# Substitutions in an antibody Fv against a CdiI domain protein

The target was a CdiI immunity protein domain-containing protein from Mycobacteriaceae. Its site comprised several helices and neighbouring loops.

Target sequence: MTDRPGITDSIAARQNMAAAVCEAFGFPREDWPMFARWAAAPLTPHDEEALYQYVDVMIAERCWKPTDDLLSHLIDLEVDGVELTADDIHRFVATLTTGAR

Starting antibody: VH: EVQLVESGGGLVQPGGSLRLSCAASGFDSIYKSMNWVRQAPGKGLEWVSWIIGLRDRTYYADSVKGRFTISRDNAKNSLSLQMNSLRDEDTAVYYCARSEIIKLILYMDVWGQGTTVTVSS VL: DIQMTQSPSSVSASVGDRVTITCRASQGIRKNLAWYQQKPGKAPKFLIYAASNLYSGVPSRFSGSGSGTDFTLTISSLQPEDFATYYCLQNYDIPNTFGGGTKVEIK

The two are predicted to dock like this:
């Protein structure tokens, strides 16, 4: 179980970060295990697309009914000459979930 | 190629029922907001119903609440509108439309060609 | 519900004319406004998002402007394929609501 603590600790740290991302963005708790799986290994192109599609659903829900979370705040953010895109949010969530910078 | 194809329209008497279907291809509809929009003969567009999110949250125009039910079938990649207690004023072309996120706002970007519902004695 | 008022309800114009269509919201909607084109017997076609941005494949003779409550669609030089009915749609609040439409007809 813990006979490889360095690898296990690294996976656990990434999974703890994924949980923090899910909490900050207000993702439903039932979806958190999916993010934990994504955090445990590099994203395949299939899983990257699945993550992007999931984030699109979360954005669409906040457009319909705003929530008190980081995602709703980002959607409402207006900055002169700079606009956030869905791609920006996709990449942000993916980077934070997997630790890839 | 992204396509939406409606079916199930027809002639029905007042008080009757119809079930409309919308087959989606080129994308997975469960990950998108999906809409029904109708247009009565010679009239403008009216948003009828909306389904959104992985838990299928639904919204209905007041004119159809309690009579219409929007749903989707993941196995068939399809959207449905069950229409009960039909009235003359429900006569319209019914369009299925996908919403896409552009600049963090939902826009109905892809529409089907529509299916005609006629409610007449 | 946010009411969207389009004017005029119809306009007669010739090929080459500049056509202007207005849309007014019953409350501020920022730039959360789309324009659609519809030809008889066809589905609406997406033209403009966020009040002023052309959707992919839309000719540059179309332009949109406005913010808050007052919005405008302009066709700088009307072409034969532009004779259609135009609808605005607000995407600011639920239910999303359409304007009544403006029919652009041959003079």
């Amino acid at each position: 179980m813990t006979d490889r603590p360095g690898i296990t600790d690294s996976i656990a740290a990434r999974q703890n970060m994924a949980a923090a991302v899910c909490e900050a963005f207000g993702f439903p708790r039932e979806d958190w295990p999916m993010f934990a799986r994504w955090a445990a290994a590099p994203l395949t192109p299939h899983d990257e697309e699945a993550l992007y599609q999931y984030v699109d659903v979360m954005i669409a829900e906040r457009c319909w009914k705003p929530t008190d979370d980081l995602l709703s705040h980002l959607i409402d953010l207006e900055v002169d000459g700079v606009e956030l895109t869905a791609d920006d949010i996709h990449r942000f969530v993916a980077t934070l979930t997997t630790g890839a910078r | 190629e992204v396509q939406l194809v409606e079916s199930g329209g027809g002639l029905v008497q007042p008080g009757g029922s119809l079930r409309l279907s919308c087959a989606a291809s080129g994308f997975d509809s469960i990950y998108k907001s999906m809409n029904w929009v109708r247009q009565a003969p010679g009239k403008g567009l009216e948003w009828v119903s909306w389904i959104i999110g992985l838990r299928d949250r639904t919204y209905y125009a007041d004119s159809v609440k309690g009579r219409f039910t929007i749903s989707r079938d993941n196995a068939k990649n399809s959207l449905s509108l069950q229409m009960n207690s039909l009235r003359d004023e429900d006569t319209a072309v019914y369009y299925c439309a996908r919403s896409e996120i552009i600049k963090l706002i939902l826009y109905m970007d892809v529409w089907g060609q529509g299916t005609t519902v006629t409610v007449s004695s | 519900d946010i009411q969207m008022t389009q004017s005029p309800s119809s306009v007669s114009a010739s090929v080459g004319d500049r056509v202007t269509i207005t849309c007014r919201a019953s409350q501020g909607i920022r730039k959360n406004l789309a324009w659609y084109q519809q030809k008889p017997g066809k589905a609406p076609k997406f033209l403009i998002y966020a009040a002023s941005n052309l959707y992919s494949g839309v000719p540059s003779r179309f332009s949109g402007s406005g913010s808050g409550t007052d919005f405008t669609l302009t066709i700088s030089s009307l072409q034969p394929e532009d004779f259609a009915t135009y609808y605005c749609l607000q995407n600011y609040d639920i239910p999303n609501t359409f304007g009544g439409g403006t029919k652009v007809e041959i003079k």

The site included a helical stretch from Gln53 to Trp64, a largely hydrophobic patch around Ile59, Ile75 and Ile89, and acidic residues such as Glu30, Asp31 and Glu83. Numbering is sequential along each chain; antibody residues are marked VH or VL, and unmarked residues belong to the target. All structures and binding effects came from computation rather than experiment.

Each mutant was built on the current lead, initially the starting antibody, and its substitutions were carried forward only if it outranked that lead.

## VH Tyr59 to Pro and VH Ile101 to Thr

VH Tyr59 grazed Trp64, while VH Ile101 rested against Asp56 and Ile59. With both replaced, predicted affinity fell. No reliable model of the complex emerged, so contacts could not explain the loss.

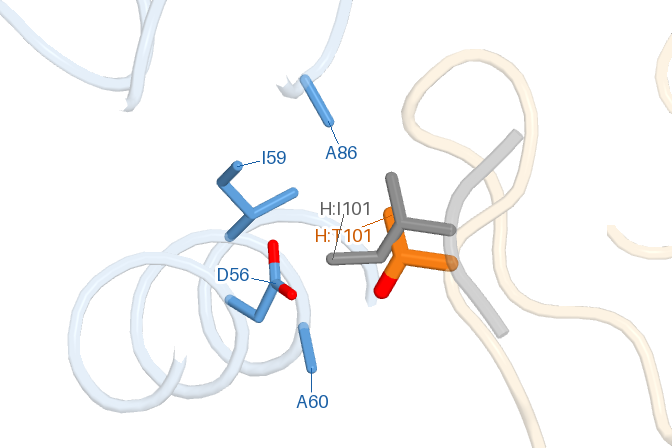
VH Ile101 to Thr, with the old side chain gray, the new one orange, and target Asp56, Ile59, Ala60 and Ala86 blue. In every panel, a dashed line is a polar contact in that particular model; only those that persist from model to model count as bonds in the text.

## VH Ile52 to Leu, VH Leu104 to Trp and VL Arg30 to Leu

VH Ile52 touched Ala60 and Glu61, VH Leu104 occupied the hydrophobic patch, and VL Arg30 brushed Asp76. Computed binding held roughly level. VH Leu52 kept the same partners, and VL Leu30 made no lasting contact. The tryptophan exchanged Leu84 for Cys63, which VH Leu106 lost, suggesting that extra bulk merely redistributed the packing.

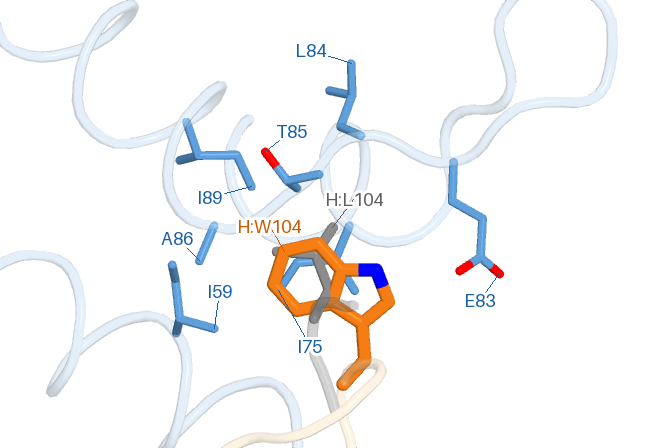
VH Leu104 to Trp beside target Ile59, Ile75, Leu84 and Ile89.

## VH Tyr31 to Phe

VH Tyr31 lay against Gln53. Removing its hydroxyl left predicted affinity about the same. Phenylalanine preserved the contact, so the ring probably sufficed.

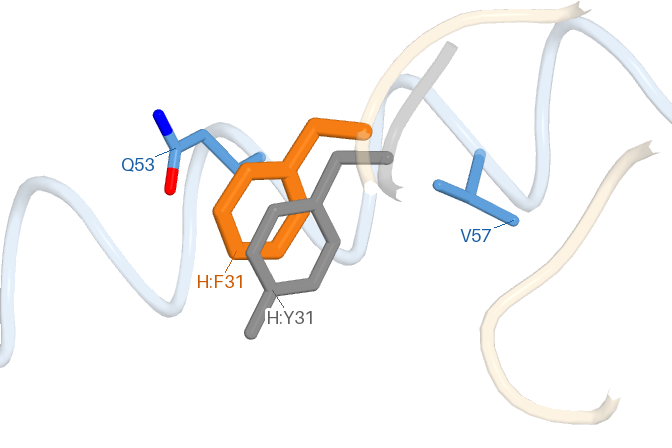
VH Tyr31 to Phe beside target Gln53 and Val57.

## VH Ile52 to Val

This substitution shortened the side chain facing Ala60 and Glu61. It was expected neither to help nor to hurt. Valine retained both partners and also reached Trp64, apparently fitting just as well.

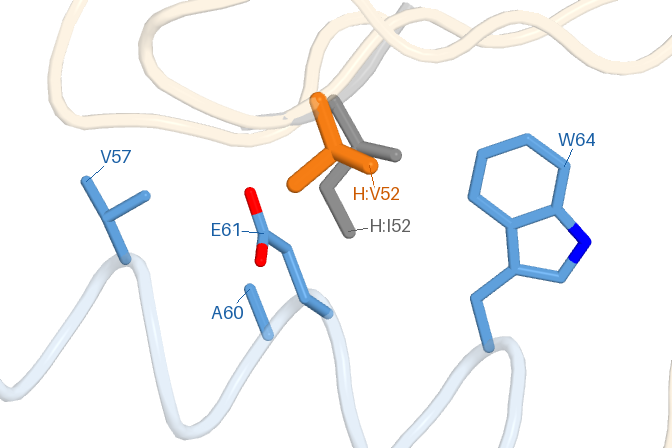
VH Ile52 to Val near target Ala60, Glu61 and Trp64.

## VH Ile101 to Leu

The isoleucine touching Asp56 and Ile59 was exchanged for its isomer. Computed binding hardly moved. Leucine met the same residues, although VH Leu106 lost Cys63; the exact branching seemed unimportant.

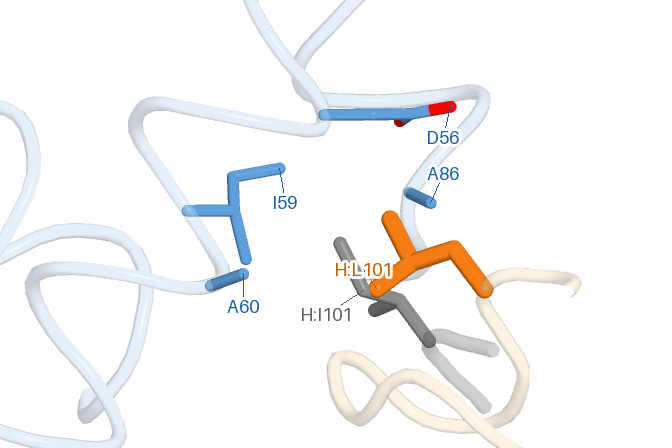
VH Ile101 to Leu near target Asp56 and Ile59.

## VH Arg57 to Thr

VH Arg57 leaned on Trp64. With threonine in its place, predicted affinity rose, and this mutant became the current lead. The Trp64 contact persisted, leaving no obvious explanation, though a shorter side chain may have sacrificed less flexibility on binding.

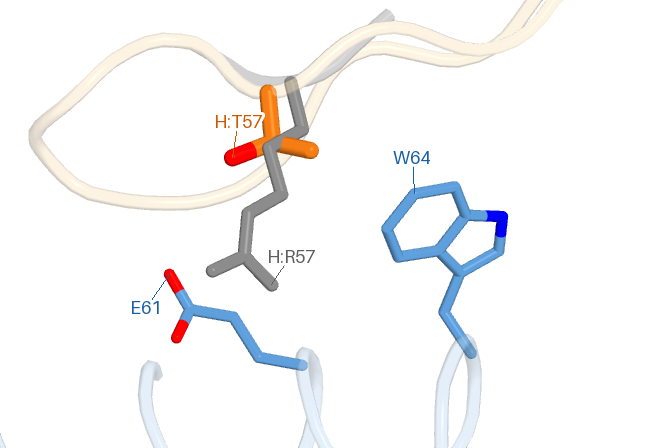
VH Arg57 to Thr beside target Glu61 and Trp64.

## VH Arg55 to Tyr and VH Leu106 to Ser

VH Arg55 formed salt bridges with Glu30 and Asp31, and VH Leu106 covered Ala60 and Cys63. The double mutant was a poorer predicted binder. Tyrosine offered only a hydrogen bond to Asp31, serine kept only Cys63, and VH Leu104 lost Ile59. Reduced charge pairing and nonpolar packing probably outweighed new contacts elsewhere with Trp64 and Ala86.

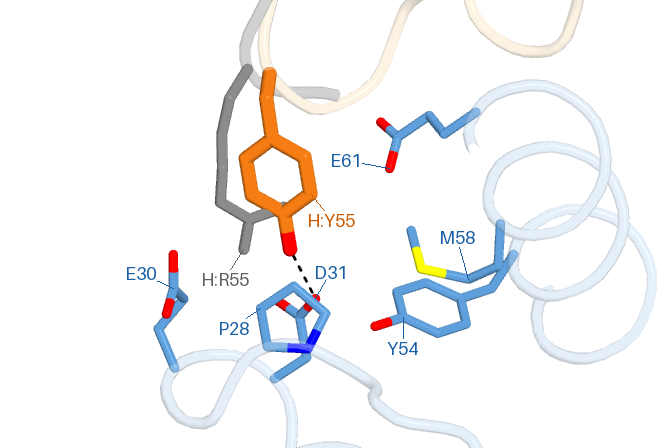
VH Arg55 to Tyr near target Glu30, Asp31 and Glu61.

## VH Trp50 to Pro

VH Trp50 sat against Trp64. Proline made little difference to computed binding. It still touched Trp64, while VH Lys103 gained a salt bridge to Glu78 and VH Leu54 lost Val57. The large aromatic ring appeared dispensable in the model.

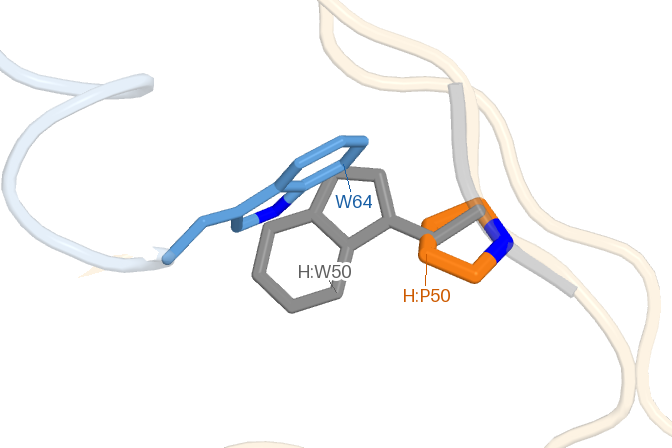
VH Trp50 to Pro beside target Trp64.

## VH Ile52 to Val, VH Ile105 to Arg and VL Asn96 to Gln

VH Ile52 contacted Ala60 and Glu61, VH Ile105 skimmed Cys63 and Val79, and VL Asn96 had no consistent partner. Predicted affinity rose sharply, making this mutant the current lead.

The longer glutamine reached Trp64. Valine kept only Glu61, arginine remained at the fringe, and VH Leu54 lost Val57. Since valine alone had been neutral earlier, the gain plausibly came from packing around Trp64 or from positive charge near an acidic surface, but neither was tested separately.

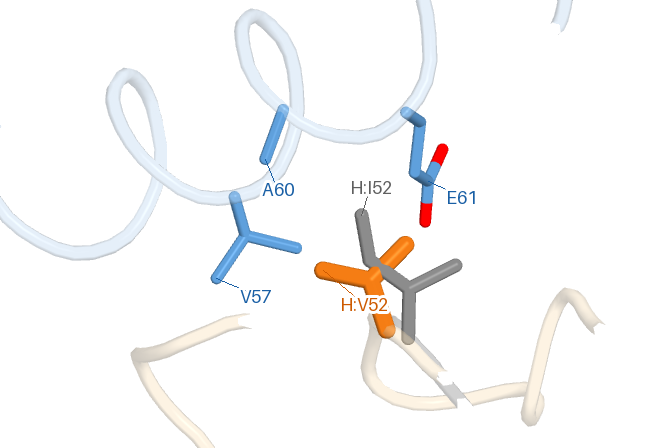
VH Ile52 to Val near target Val57, Ala60 and Glu61.

## VH Ser29 to Phe and VH Ser99 to Asp

Neither serine was in sustained contact with the target. Computed binding went up, and both substitutions joined the current lead. The new residues also stayed off the target, but VH Asp28 gained a hydrogen bond to Gln53, and VH Leu54 and VH Arg55 settled against Val57. Some contacts with Pro28, Glu78 and Val79 disappeared. The benefit was probably indirect, perhaps through loop shape.

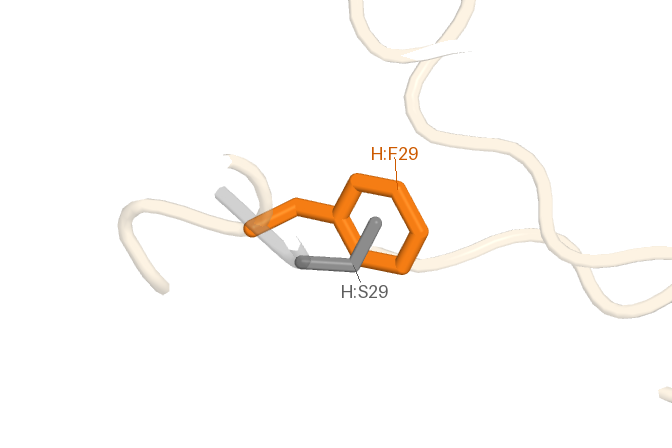
VH Ser29 to Phe, with no target residue close enough to be drawn.

## VH Leu104 to Met and VL Gln96 to Asn

VH Leu104 nestled among Ile59, Ile75, Leu84, Thr85, Ala86 and Ile89, while VL Gln96 touched Trp64. Together, the substitutions were expected to hurt. Both new residues kept those partners, but VH Lys103 lost its salt bridge to Glu83. That loss, methionine's flexibility or asparagine's shorter reach could have been responsible.

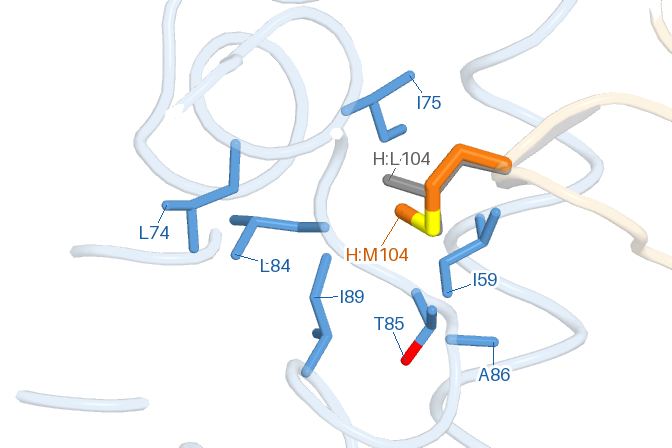
VH Leu104 to Met among target Ile59, Ile75, Leu84 and Ile89.

## VH Leu54 to Tyr, VH Arg55 to Ser and VH Leu106 to His

VH Leu54 touched Val57; VH Arg55 paired with Glu30, Asp31 and Glu61; and VH Leu106 lay across Ala60, Cys63 and Trp64. Computed binding went down steeply. Tyrosine and histidine preserved the packing, and histidine added a hydrogen bond to the Ala60 backbone. Serine, however, only grazed Glu61. The missing salt bridges were the likeliest cause, although the accompanying substitutions may have contributed.

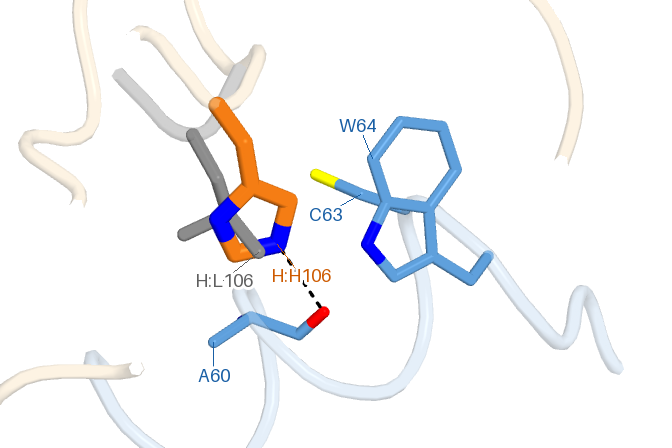
VH Leu106 to His beside target Ala60, Cys63 and Trp64.

## VH Leu104 to Tyr

Here the leucine in the hydrophobic patch was replaced on its own, and predicted affinity fell. Tyrosine kept every partner, reached Glu78 and hydrogen-bonded to the backbone of Leu84, Thr85 and Ala86, while VL Arg30 lost a salt bridge to Asp76. The added contacts may not have repaid that loss and the cost of stripping water from a hydroxyl.

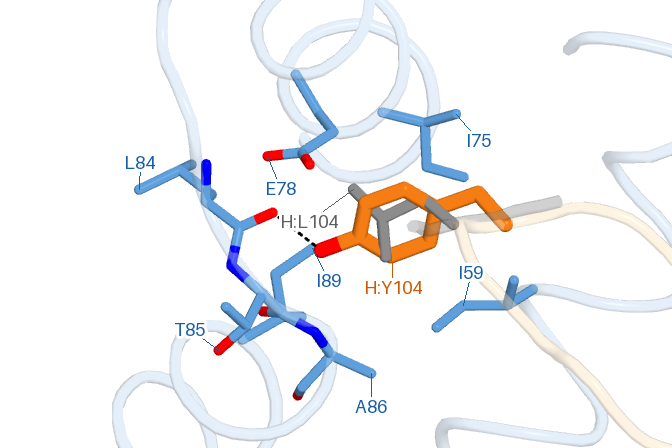
VH Leu104 to Tyr near target Glu78, Leu84, Thr85 and Ala86.

## VL Arg30 to His, VL Asn91 to Phe and VL Ile94 to Trp

VL Arg30 formed salt bridges with Asp76 and Glu78, VL Asn91 brushed Trp64, and VL Ile94 pressed against it. The result was a poorer predicted binder. Of the new residues, only tryptophan held onto the target, at Trp64. VH Trp47 gained a Trp64 contact as VH Leu106 lost its own, and VH Arg105 lost a hydrogen bond to the Cys63 backbone. Lost charge pairing and crowding around Trp64 were both plausible causes.

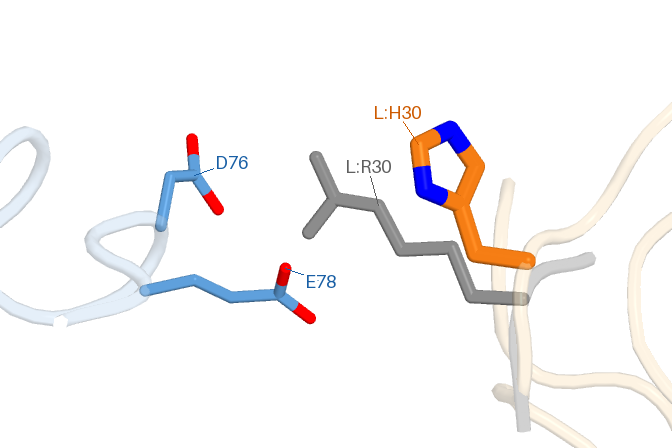
VL Arg30 to His beside target Asp76 and Glu78.

## VH Val52 to Asn and VL Arg30 to Lys

VH Val52 rested on Glu61, and VL Arg30 paired with Asp76 and Glu78. Predicted affinity was essentially unchanged. Asparagine hydrogen-bonded to the Val57 backbone, lysine found no stable partner, and VH Thr57 lost a hydrogen bond to Glu61. Gains may have offset losses, or positive charge nearby may have served without fixed salt bridges.

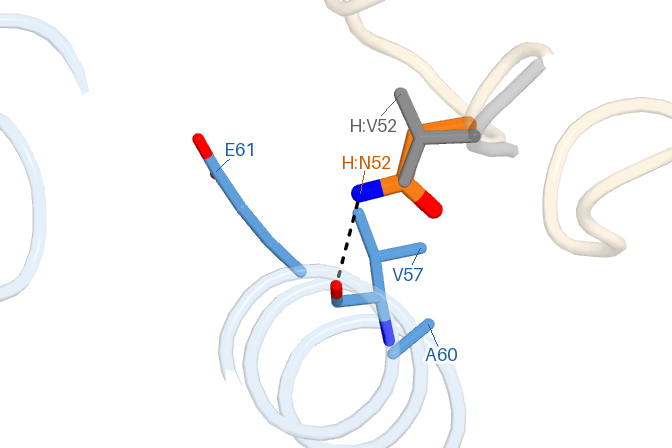
VH Val52 to Asn near target Val57, Ala60 and Glu61.

## The final lead and what the target favored

The best design carried VH Ser29 to Phe, VH Ile52 to Val, VH Arg57 to Thr, VH Ser99 to Asp, VH Ile105 to Arg and VL Asn96 to Gln. It was a far better predicted binder than the starting antibody.

Final sequence: VH: EVQLVESGGGLVQPGGSLRLSCAASGFDFIYKSMNWVRQAPGKGLEWVSWIVGLRDTTYYADSVKGRFTISRDNAKNSLSLQMNSLRDEDTAVYYCARDEIIKLRLYMDVWGQGTTVTVSS VL: DIQMTQSPSSVSASVGDRVTITCRASQGIRKNLAWYQQKPGKAPKFLIYAASNLYSGVPSRFSGSGSGTDFTLTISSLQPEDFATYYCLQNYDIPQTFGGGTKVEIK

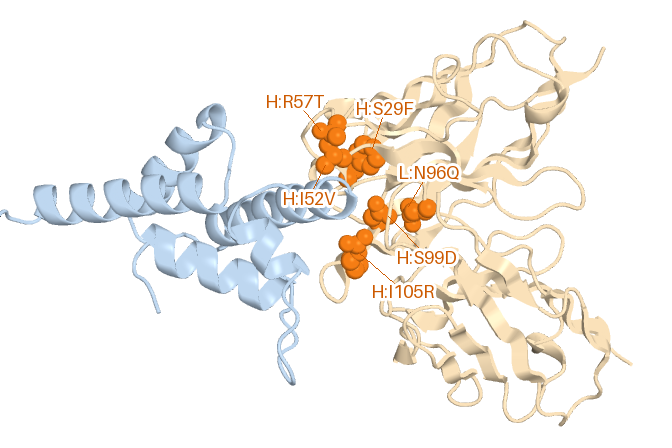
The final complex, with the target pale blue, the antibody pale orange and side chains that differ from the start as orange spheres.

The predictions favored a nonpolar core flanked by positive charge. In the core, leucine at VH 104 suited the hydrophobic patch, isoleucine or leucine at VH 101 covered Ile59, and leucine at VH 106 spanned Ala60 to Trp64. VL Ile94 and VL Gln96 also bordered Trp64, and an aromatic ring at VH 31 met Gln53. At the rim, VH Arg55, VH Lys103 and VL Arg30 faced acidic residues, while VH Arg105 engaged the Cys63 backbone. Charge was not preferred everywhere, since threonine outranked arginine at VH 57. Away from direct contact, VH Phe29 and VH Asp99 were favored as a pair.

VH 50 and VH 52 tolerated the alternatives tried. The predictions argued against tyrosine at VH 104, and against combinations that removed VH Arg55, put polar residues at VH 101 or VH 106, or added aromatic bulk near Trp64 while giving up the charge at VL 30.